# Reading a nanobody's interface with a stress-response A/B barrel protein

The target is a stress-response A/B barrel domain-containing protein from Planctomycetota: MSLVHNVFFVLNDDSTTAQDQLVASCHKYLRDHPGVTFFAAGKRTSDLCRPVNDQEFHVGLHVIFDTREAHDVYQTAPDHLQFIEENKATWKSVRVCDTDA

The starting binder is a nanobody (VHH) of 124 residues: EVQLVESGGGVVQPGRSLRLSCAASGFDFSIHSMHWVRQAPGKGLEWIGNIGFTGITNYNPSLKSLVTISRDDSTNTLYLQMNSLRAEDTAIYYCAREQPGSWEIDTLLALDSWGKGTLVTVSS

Folding the sequences together gives this model.
């Protein structure tokens, strides 16, 4: 059973530079882990703004793992820990939505 | 089992300095972010600051000029240096470990293991 791991970041500094830096950090640290079958990170699509489109986040991170175990290993992997340490102070809020698929 | 043991507390005069230590065991200290938290008599918990496993420090802005956090990974020891102590610094001081990989932004909610604390009394 795959695990779909979706993370939505709100930054304290919402400048384009700060958003680009977080996206780059996601690609640097979070892309290449065992059991990842899909990876994407990027800024909110600003021109998709119907009432149902959440406008309250800046950066999305989307990772699909082929097993729950692969996700659990990822959570304590050295690159993941480095990502958290380098970026956590920049986050105003983080929402995580995990789905069994 | 995870253990965190604080030491170095005691009675000190106002204006003096004090260094607290926290001995860690039962886990890989070198990959954990570590925190100091204090609780004054009759008050809630007050976060002092942290040091990440890469050595990056963050401090409560109200305490930043008075404290320094350091770590020695070769001895699994966390330190809190406090300077120019005041009566309001009287508190139980706790060492705490941050859950690795935590996304939790509320600093106190991210702490998964705590020491028993060491009492610091600042009295003239």
């Amino acid at each position: 059973m795959s695990l779909v791991h979706n993370v939505f970041f709100v930054l304290n500094d919402d400048s384009t530079t700060a958003q680009d830096q977080l996206v780059a950090s996601c690609h640097k640290y979070l892309r290449d882990h065992p059991g990842v079958t899909f990876f994407a990170a990027g800024k909110r699509t600003s021109d998709l703004c119907r009432p149902v489109n959440d406008q309250e986040f800046h950066v999305g991170l989307h990772v699909i793992f082929d097993t729950r175990e692969a996700h659990d290993v990822y959570q304590t992997a050295p690159d993941h820990l480095q990502f958290i340490e380098e970026n956590k102070a920049t986050w105003k809020s983080v929402r995580v939505c995990d789905t069994d698929a | 089992e995870v253990q965190l043991v604080e030491s170095g507390g005691g009675v000190v005069q106002p204006g003096r300095s004090l260094r607290l230590s926290c001995a860690a065991s039962g886990f890989d200290f070198s990959i954990h972010s570590m925190h100091w938290v204090r609780q004054a008599p009759g008050k809630g918990l007050e976060w002092i600051g942290n040091i990440g496993f890469t050595g990056i420090t963050n401090y409560n802005p109200s305490l930043k000029s008075l404290v320094t956090i350091s770590r020695d990974d070769s001895t699994n020891t966390l330190y809190l240096q406090m300077n120019s102590l005041r009566a309001e610094d009287t508190a139980i001081y706790y060492c705490a470990r941050e859950q690795p990989g935590s996304w939790e932004i509320d600093t106190l909610l991210a702490l998964d293991s705590w020491g028993k604390g060491t009492l610091v009394t600042v009295s003239s």

The site spans a helical stretch of the target, which carries Leu81, Ile84, Glu85 and Lys88, and nearby strands, which carry Val7, Lys92, Ser93 and Val94. Target Trp91 lies in the connecting loop. The binder's CDR2 loop meets the helix at Leu81 and Glu85, while its CDR3 loop reaches both helix and strands.

Residues are numbered sequentially along each chain, without an antibody numbering scheme. All structures and outcomes here come from computation, and none from experiment. Each mutant is built on and compared with the working design, meaning the best sequence so far.

## Around target Glu85 and Lys88

We begin with S102G in CDR3, where Ser102 makes a backbone hydrogen bond with target Lys88. Following this change, the binder is predicted to hold the target less tightly. The mutant cannot be placed reliably, so its contacts are unknown. Glycine can still form backbone hydrogen bonds, but its flexibility may make the loop harder to hold in position. Ser102 stays.

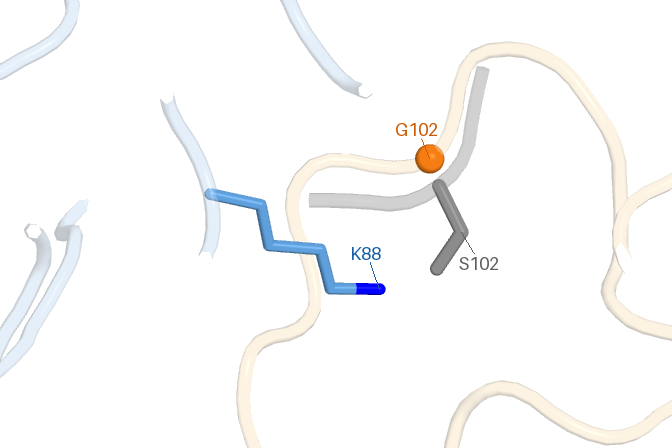
S102G beside target Lys88, with the old side chain in gray, the new residue in orange and the target in blue. Here and below, any dashes link polar atoms that lie close in one sampled model; some don't hold up in repeat predictions, and the text doesn't count them.

G52H adds a side chain in CDR2, where Gly52 only grazes target Glu85. Introducing it lowers the binder's computed affinity. No dependable arrangement of the complex emerges. One plausible reading is that a ring needs more room than this position offers, so the working design keeps glycine.

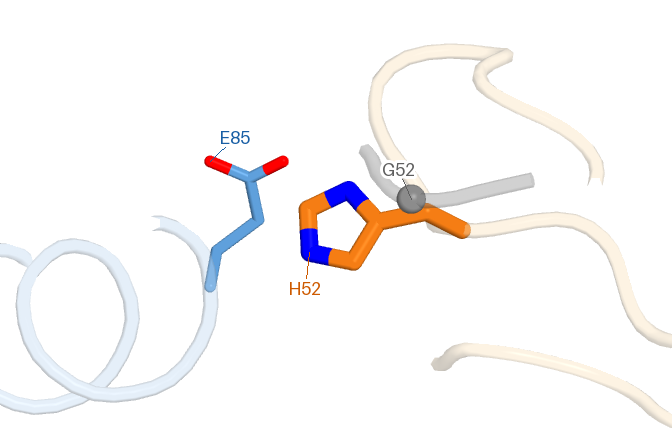
G52H in the binder, shown with target Glu85.

Farther along CDR2, I56H replaces an isoleucine that also lies just within reach of target Glu85. With I56H, the predicted affinity falls. The model is too uncertain to show what histidine touches, though isoleucine's branched, nonpolar shape may support the loop better than a ring does. Ile56 is retained.

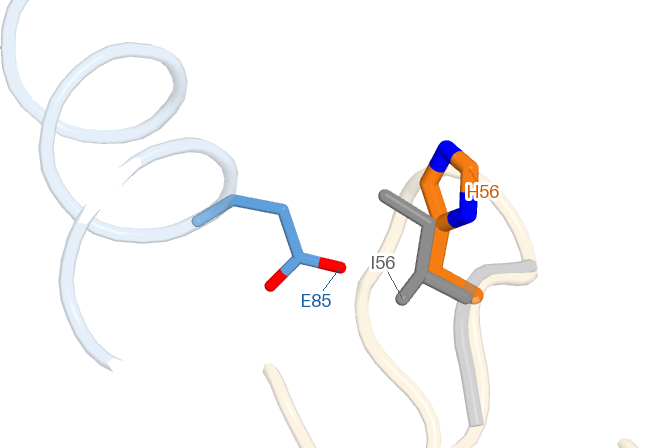
I56H in the binder, shown with target Glu85.

E104D shortens CDR3 residue Glu104, which has a backbone hydrogen bond with target Lys88. When it is introduced into the working design, modelled binding weakens, and the mutant has no trustworthy placement. Both residues are negatively charged, so the cause may be aspartate's shorter reach or its different backbone preferences. The change is dropped.

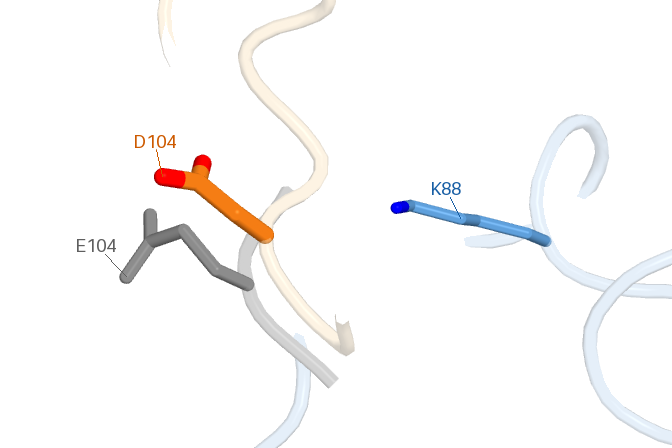
E104D in the binder, shown with target Lys88.

A110W puts a large ring system in CDR3, where Ala110 makes only marginal contact with target Lys88. Were the binder to take it on, the expected result would be a loss of binding. The new contacts cannot be established, but tryptophan may crowd the binder residues gathered around that lysine. Alanine remains.

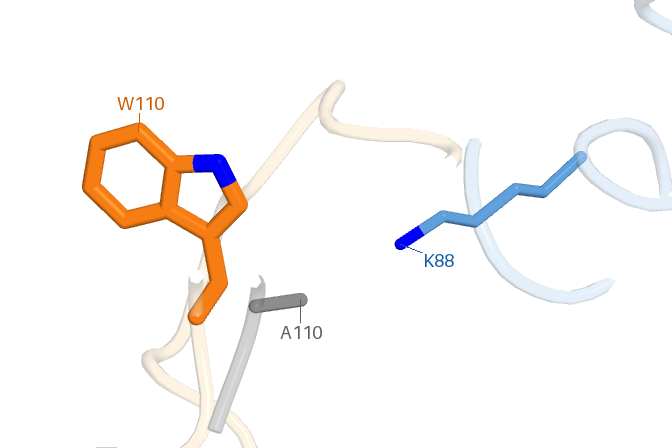
A110W in the binder, shown with target Lys88.

## Across the target's helix and strands

W103L alters CDR3 residue Trp103, which nestles among target Val7, Phe9, His80, Phe83, Ile84, Trp91, Val94 and Val96. Predicted binding after this change improves, and W103L enters the working design. Leu103 rests against a smaller part of that patch: Val7, Ile84, Trp91 and Val94. Leucine probably satisfies this hydrophobic surface while fitting more easily than the rigid indole, a reminder that touching more residues need not mean fitting better.

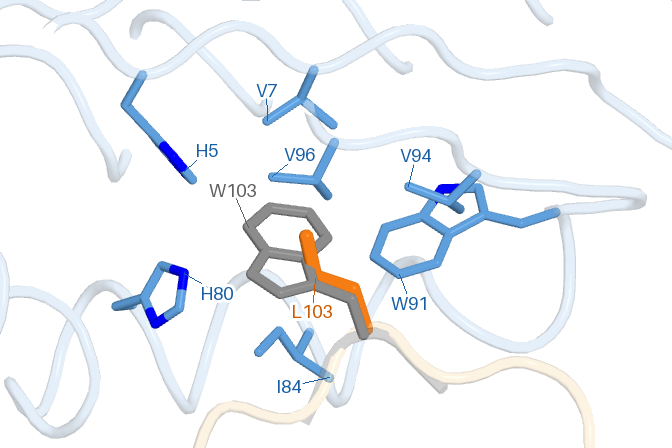
W103L among target His5, Val7, His80, Ile84, Trp91, Val94 and Val96.

F53L trades an aromatic ring for leucine in CDR2, where Phe53 lies against target Leu81 and Glu85. Following F53L, the binder is expected to bind about as tightly as the working design. Leu53 meets the same residues and makes a backbone hydrogen bond with Glu85, as Phe53 does in the starting complex. Either nonpolar side chain seems adequate, and with nothing gained, Phe53 stays.

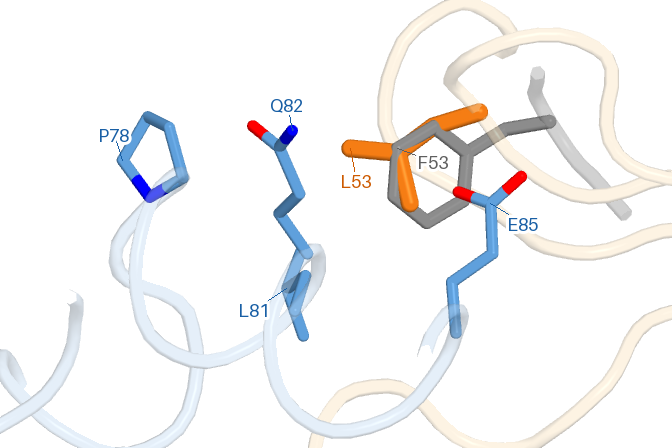
F53L with target Pro78, Leu81, Gln82 and Glu85.

I105G removes the CDR3 side chain that leans on target Trp91 and Ser93. Introducing it sharply decreases the predicted affinity, and the binder no longer settles into a credible position. Losing the nonpolar contact and loosening the backbone could both contribute. The change is not carried forward.

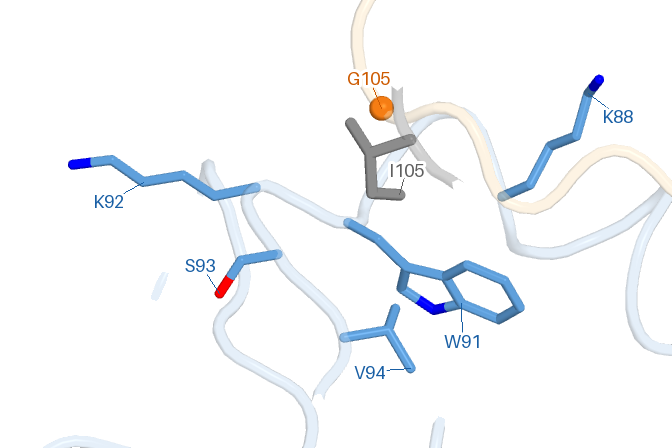
I105G with target Lys88, Trp91, Lys92, Ser93 and Val94.

E98Q swaps an acid for an amide at CDR3 residue Glu98, which forms a salt bridge with target Lys88. With E98Q, the computed affinity falls steeply. There is no reliable structure to inspect, but glutamine is nearly the same size and shape as glutamate, which points to the lost negative charge as the cause. Glu98 is kept.

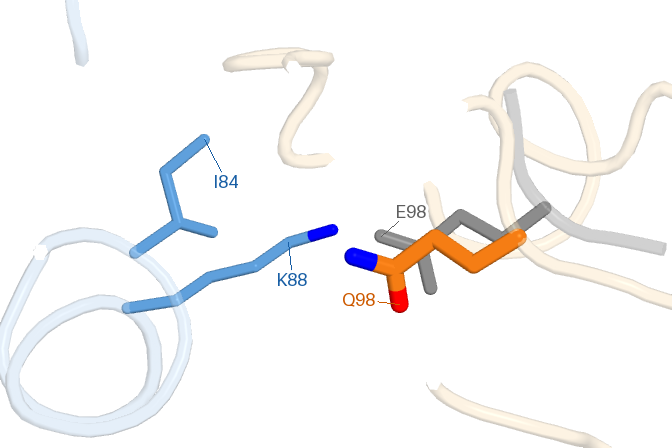
E98Q with target Ile84 and Lys88.

I105V trims one carbon from Ile105, the binder residue resting on target Trp91 and Ser93. When it is introduced into the working design, predicted binding improves. Val105 touches the same target residues, so the contacts alone do not explain the gain. Valine keeps isoleucine's branching near the backbone and may simply fit more comfortably. The working design is now W103L+I105V.

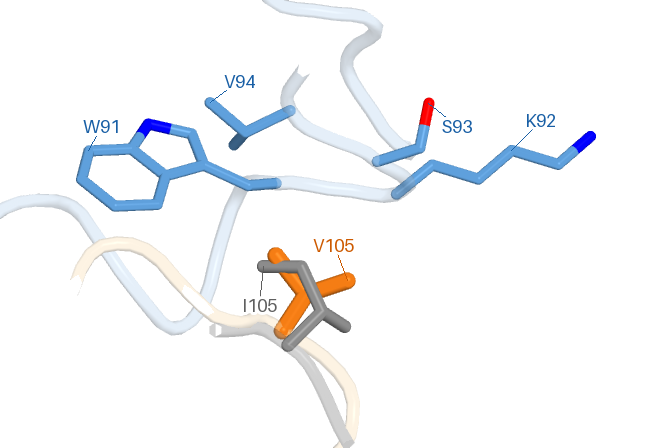
I105V with target Trp91, Lys92, Ser93 and Val94.

V105W enlarges that same position, where valine now meets target Trp91 and Ser93. Were the binder to adopt it, the predicted result would be a large loss of binding. Trp105 lies along target Lys92, Ser93 and Val94, giving up Trp91, and binder Ser102 loses its backbone hydrogen bond with target Lys88. The bulk probably displaces the loop. Together with the glycine and isoleucine results, this suggests that the position needs a side chain, but a compact one. Val105 stays.

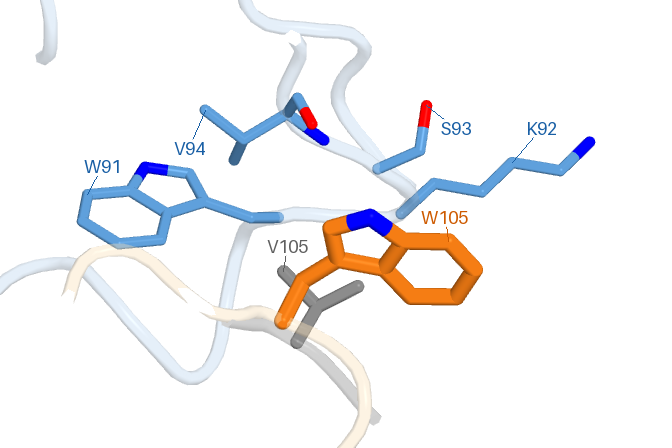
V105W with target Trp91, Lys92, Ser93 and Val94.

## Along the helical side of the site

G52H is now made on the W103L+I105V background, where Gly52 of CDR2 still only brushes target Glu85. Modelled binding after the change deteriorates severely, again without a dependable placement. Histidine fares poorly on both backgrounds, which supports the idea of a local shortage of space that the CDR3 changes do not relieve. Glycine is retained.

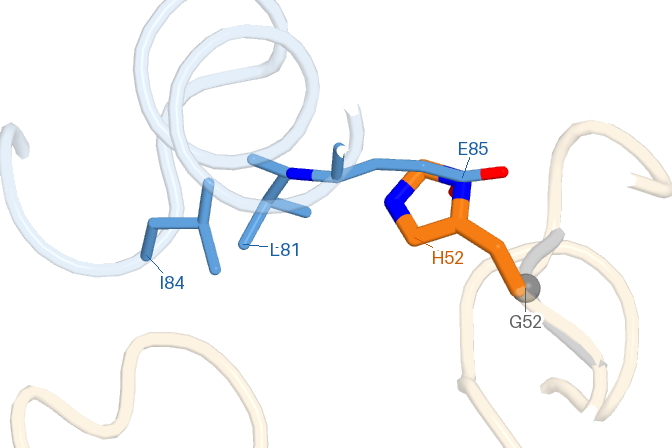
G52H laid onto the working design's pose, with target Leu81, Ile84 and Glu85.

P100Q replaces a CDR3 proline that makes only glancing contact with target Thr76 and Leu81. Following this change, the binder is predicted to bind about as well as before. Gln100 does settle against Leu81, but the benefit may be offset by the cost of placing a polar amide beside a nonpolar side chain. The working design is unchanged.

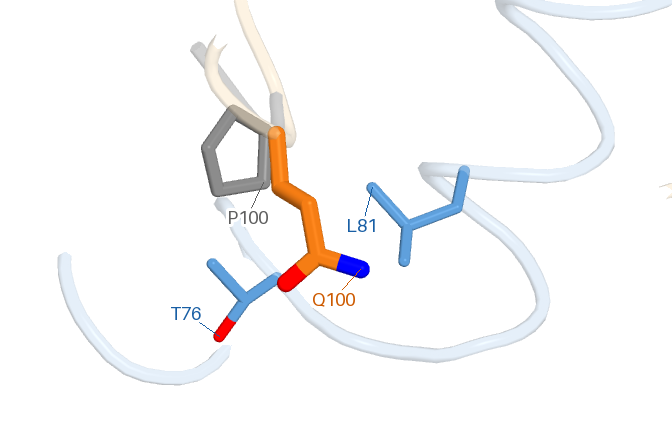
P100Q with target Thr76 and Leu81.

S102N brings a larger polar side chain to Ser102, the CDR3 residue linked to target Lys88 by a backbone hydrogen bond. Introducing it decreases the computed affinity. Asn102 keeps that bond, and binder Val105 even gains contact with target Lys92, so the contacts do not account for the loss. Since serine outranks both glycine and asparagine, it may offer a useful balance of small size and backbone restraint. It stays.

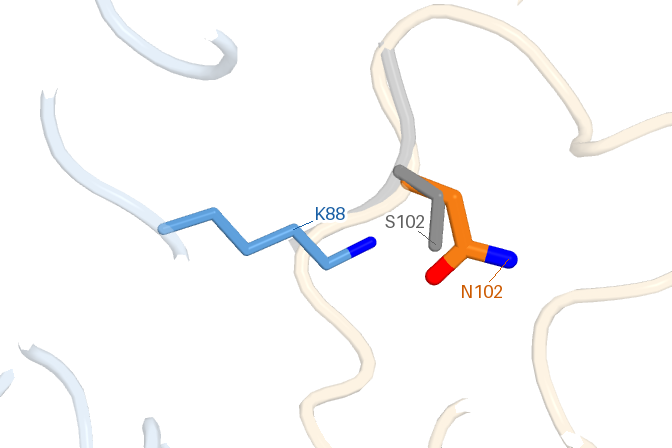
S102N in the binder, shown with target Lys88.

I56W places tryptophan in CDR2, where Ile56 scarcely reaches target Glu85. With I56W, the expected affinity drops a long way, although Trp56 makes fuller contact with that glutamate. Histidine and tryptophan both rank below isoleucine, perhaps because a ring here disturbs the way CDR2 meets the charged side chain. The change is set aside.

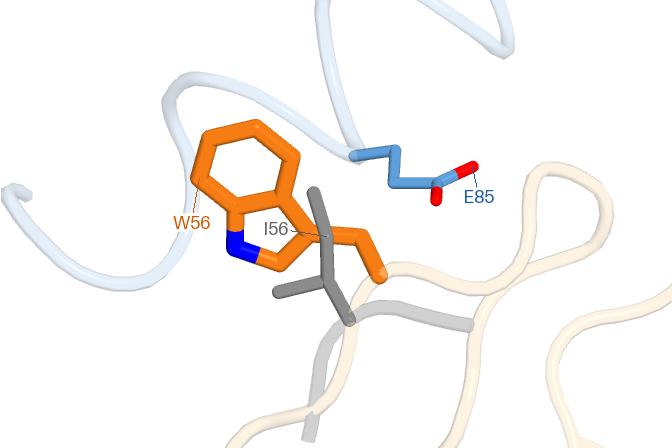
I56W in the binder, shown with target Glu85.

I31L moves a side-chain branch in CDR1, where Ile31 lightly touches target Leu81. When it is introduced into the working design, predicted binding is weakened. Leu31 has equally faint contact, so the interface offers no explanation. Isoleucine's shape might matter for packing within the nanobody itself, and Ile31 is kept.

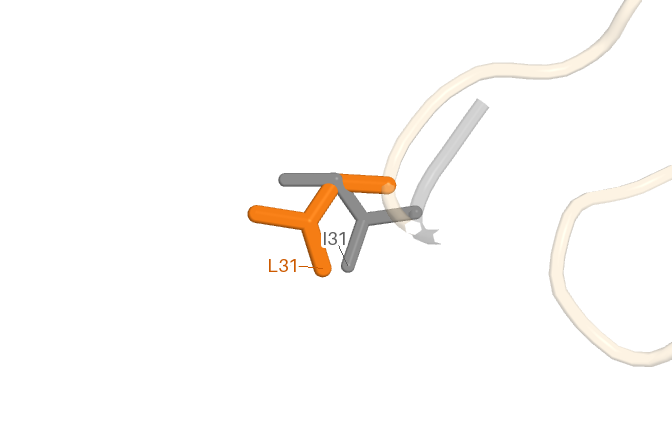
I31L in the binder, with no target residue close enough to be drawn.

T54N alters CDR2 residue Thr54, which sits against target Glu85 and holds it through both backbone and side-chain hydrogen bonds. Were the binder to take on T54N, the computed result would be much weaker binding. Asn54 still touches Glu85, but those hydrogen bonds are gone. Binder Phe53 also loses its backbone bond and packing with Glu85, and binder Ser102 its bond with target Lys88. A new contact between binder Val105 and target Lys92 does not compensate. Threonine's short, hydroxyl-bearing side chain probably helps align the wider interface, and it remains.

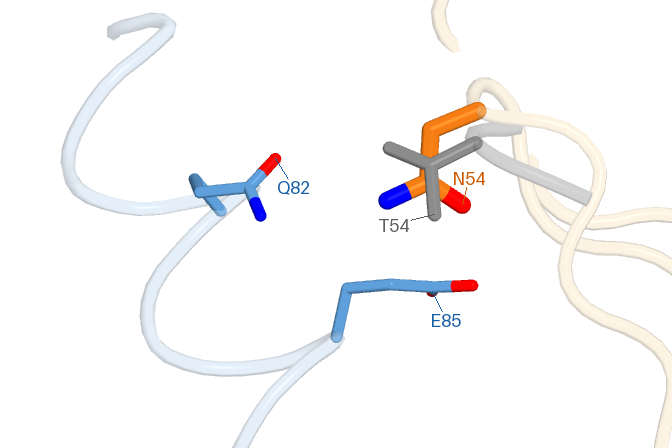
T54N with target Gln82 and Glu85.

P100L puts leucine in place of CDR3 residue Pro100, which only skims target Thr76 and Leu81. Predicted binding after P100L improves, and the change is kept. Leu100 fits against both target residues. Glutamine also removes the proline and reaches Leu81 without any gain, so the likely advantage lies in leucine's nonpolar surface, which suits Leu81 and the methyl group of Thr76.

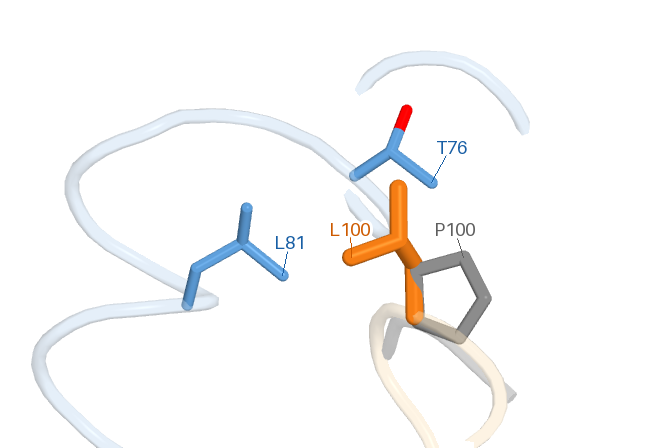
P100L with target Thr76 and Leu81.

## The interface as a whole

The best design of the series carries P100L+W103L+I105V: EVQLVESGGGVVQPGRSLRLSCAASGFDFSIHSMHWVRQAPGKGLEWIGNIGFTGITNYNPSLKSLVTISRDDSTNTLYLQMNSLRAEDTAIYYCAREQLGSLEVDTLLALDSWGKGTLVTVSS

It is predicted to bind far better than the starting nanobody, although confidence in its modelled interface is only moderate. All three changes lie in CDR3, and each improves the prediction when added singly to the working design of the time.

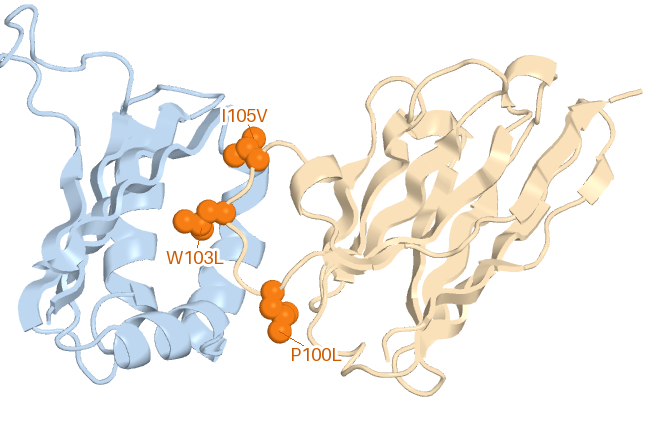
The final complex, with the target in pale blue, the binder in pale orange and the side chains that differ from the start as orange spheres.

Against this target, the predictions favor aliphatic side chains sized to their surroundings. Binder Leu100 covers target Thr76 and Leu81, binder Leu103 occupies the patch formed by target Val7, Ile84, Trp91 and Val94, and binder Val105 lies along the target from Trp91 to Val94. At binder position 53, phenylalanine and leucine serve about equally against target Leu81 and Glu85.

The predictions also favor preserving the polar anchors. Target Lys88 is best met by the negative charge of binder Glu98, with backbone hydrogen bonds from Ser102 and Glu104. Target Glu85 is best met by the hydroxyl of binder Thr54 and the CDR2 backbone.

The changes to avoid, by the same predictions, are rings at binder positions 52, 56 and 110, tryptophan at 103 or 105, and glycine at 102 or 105. Even the mild-looking E98Q, T54N, E104D, S102N and I31L carry a computed cost, a large one for the first two. The favored binder keeps its charge pairing and hydrogen bonds at the helix and meets the neighboring nonpolar surfaces with leucine and valine.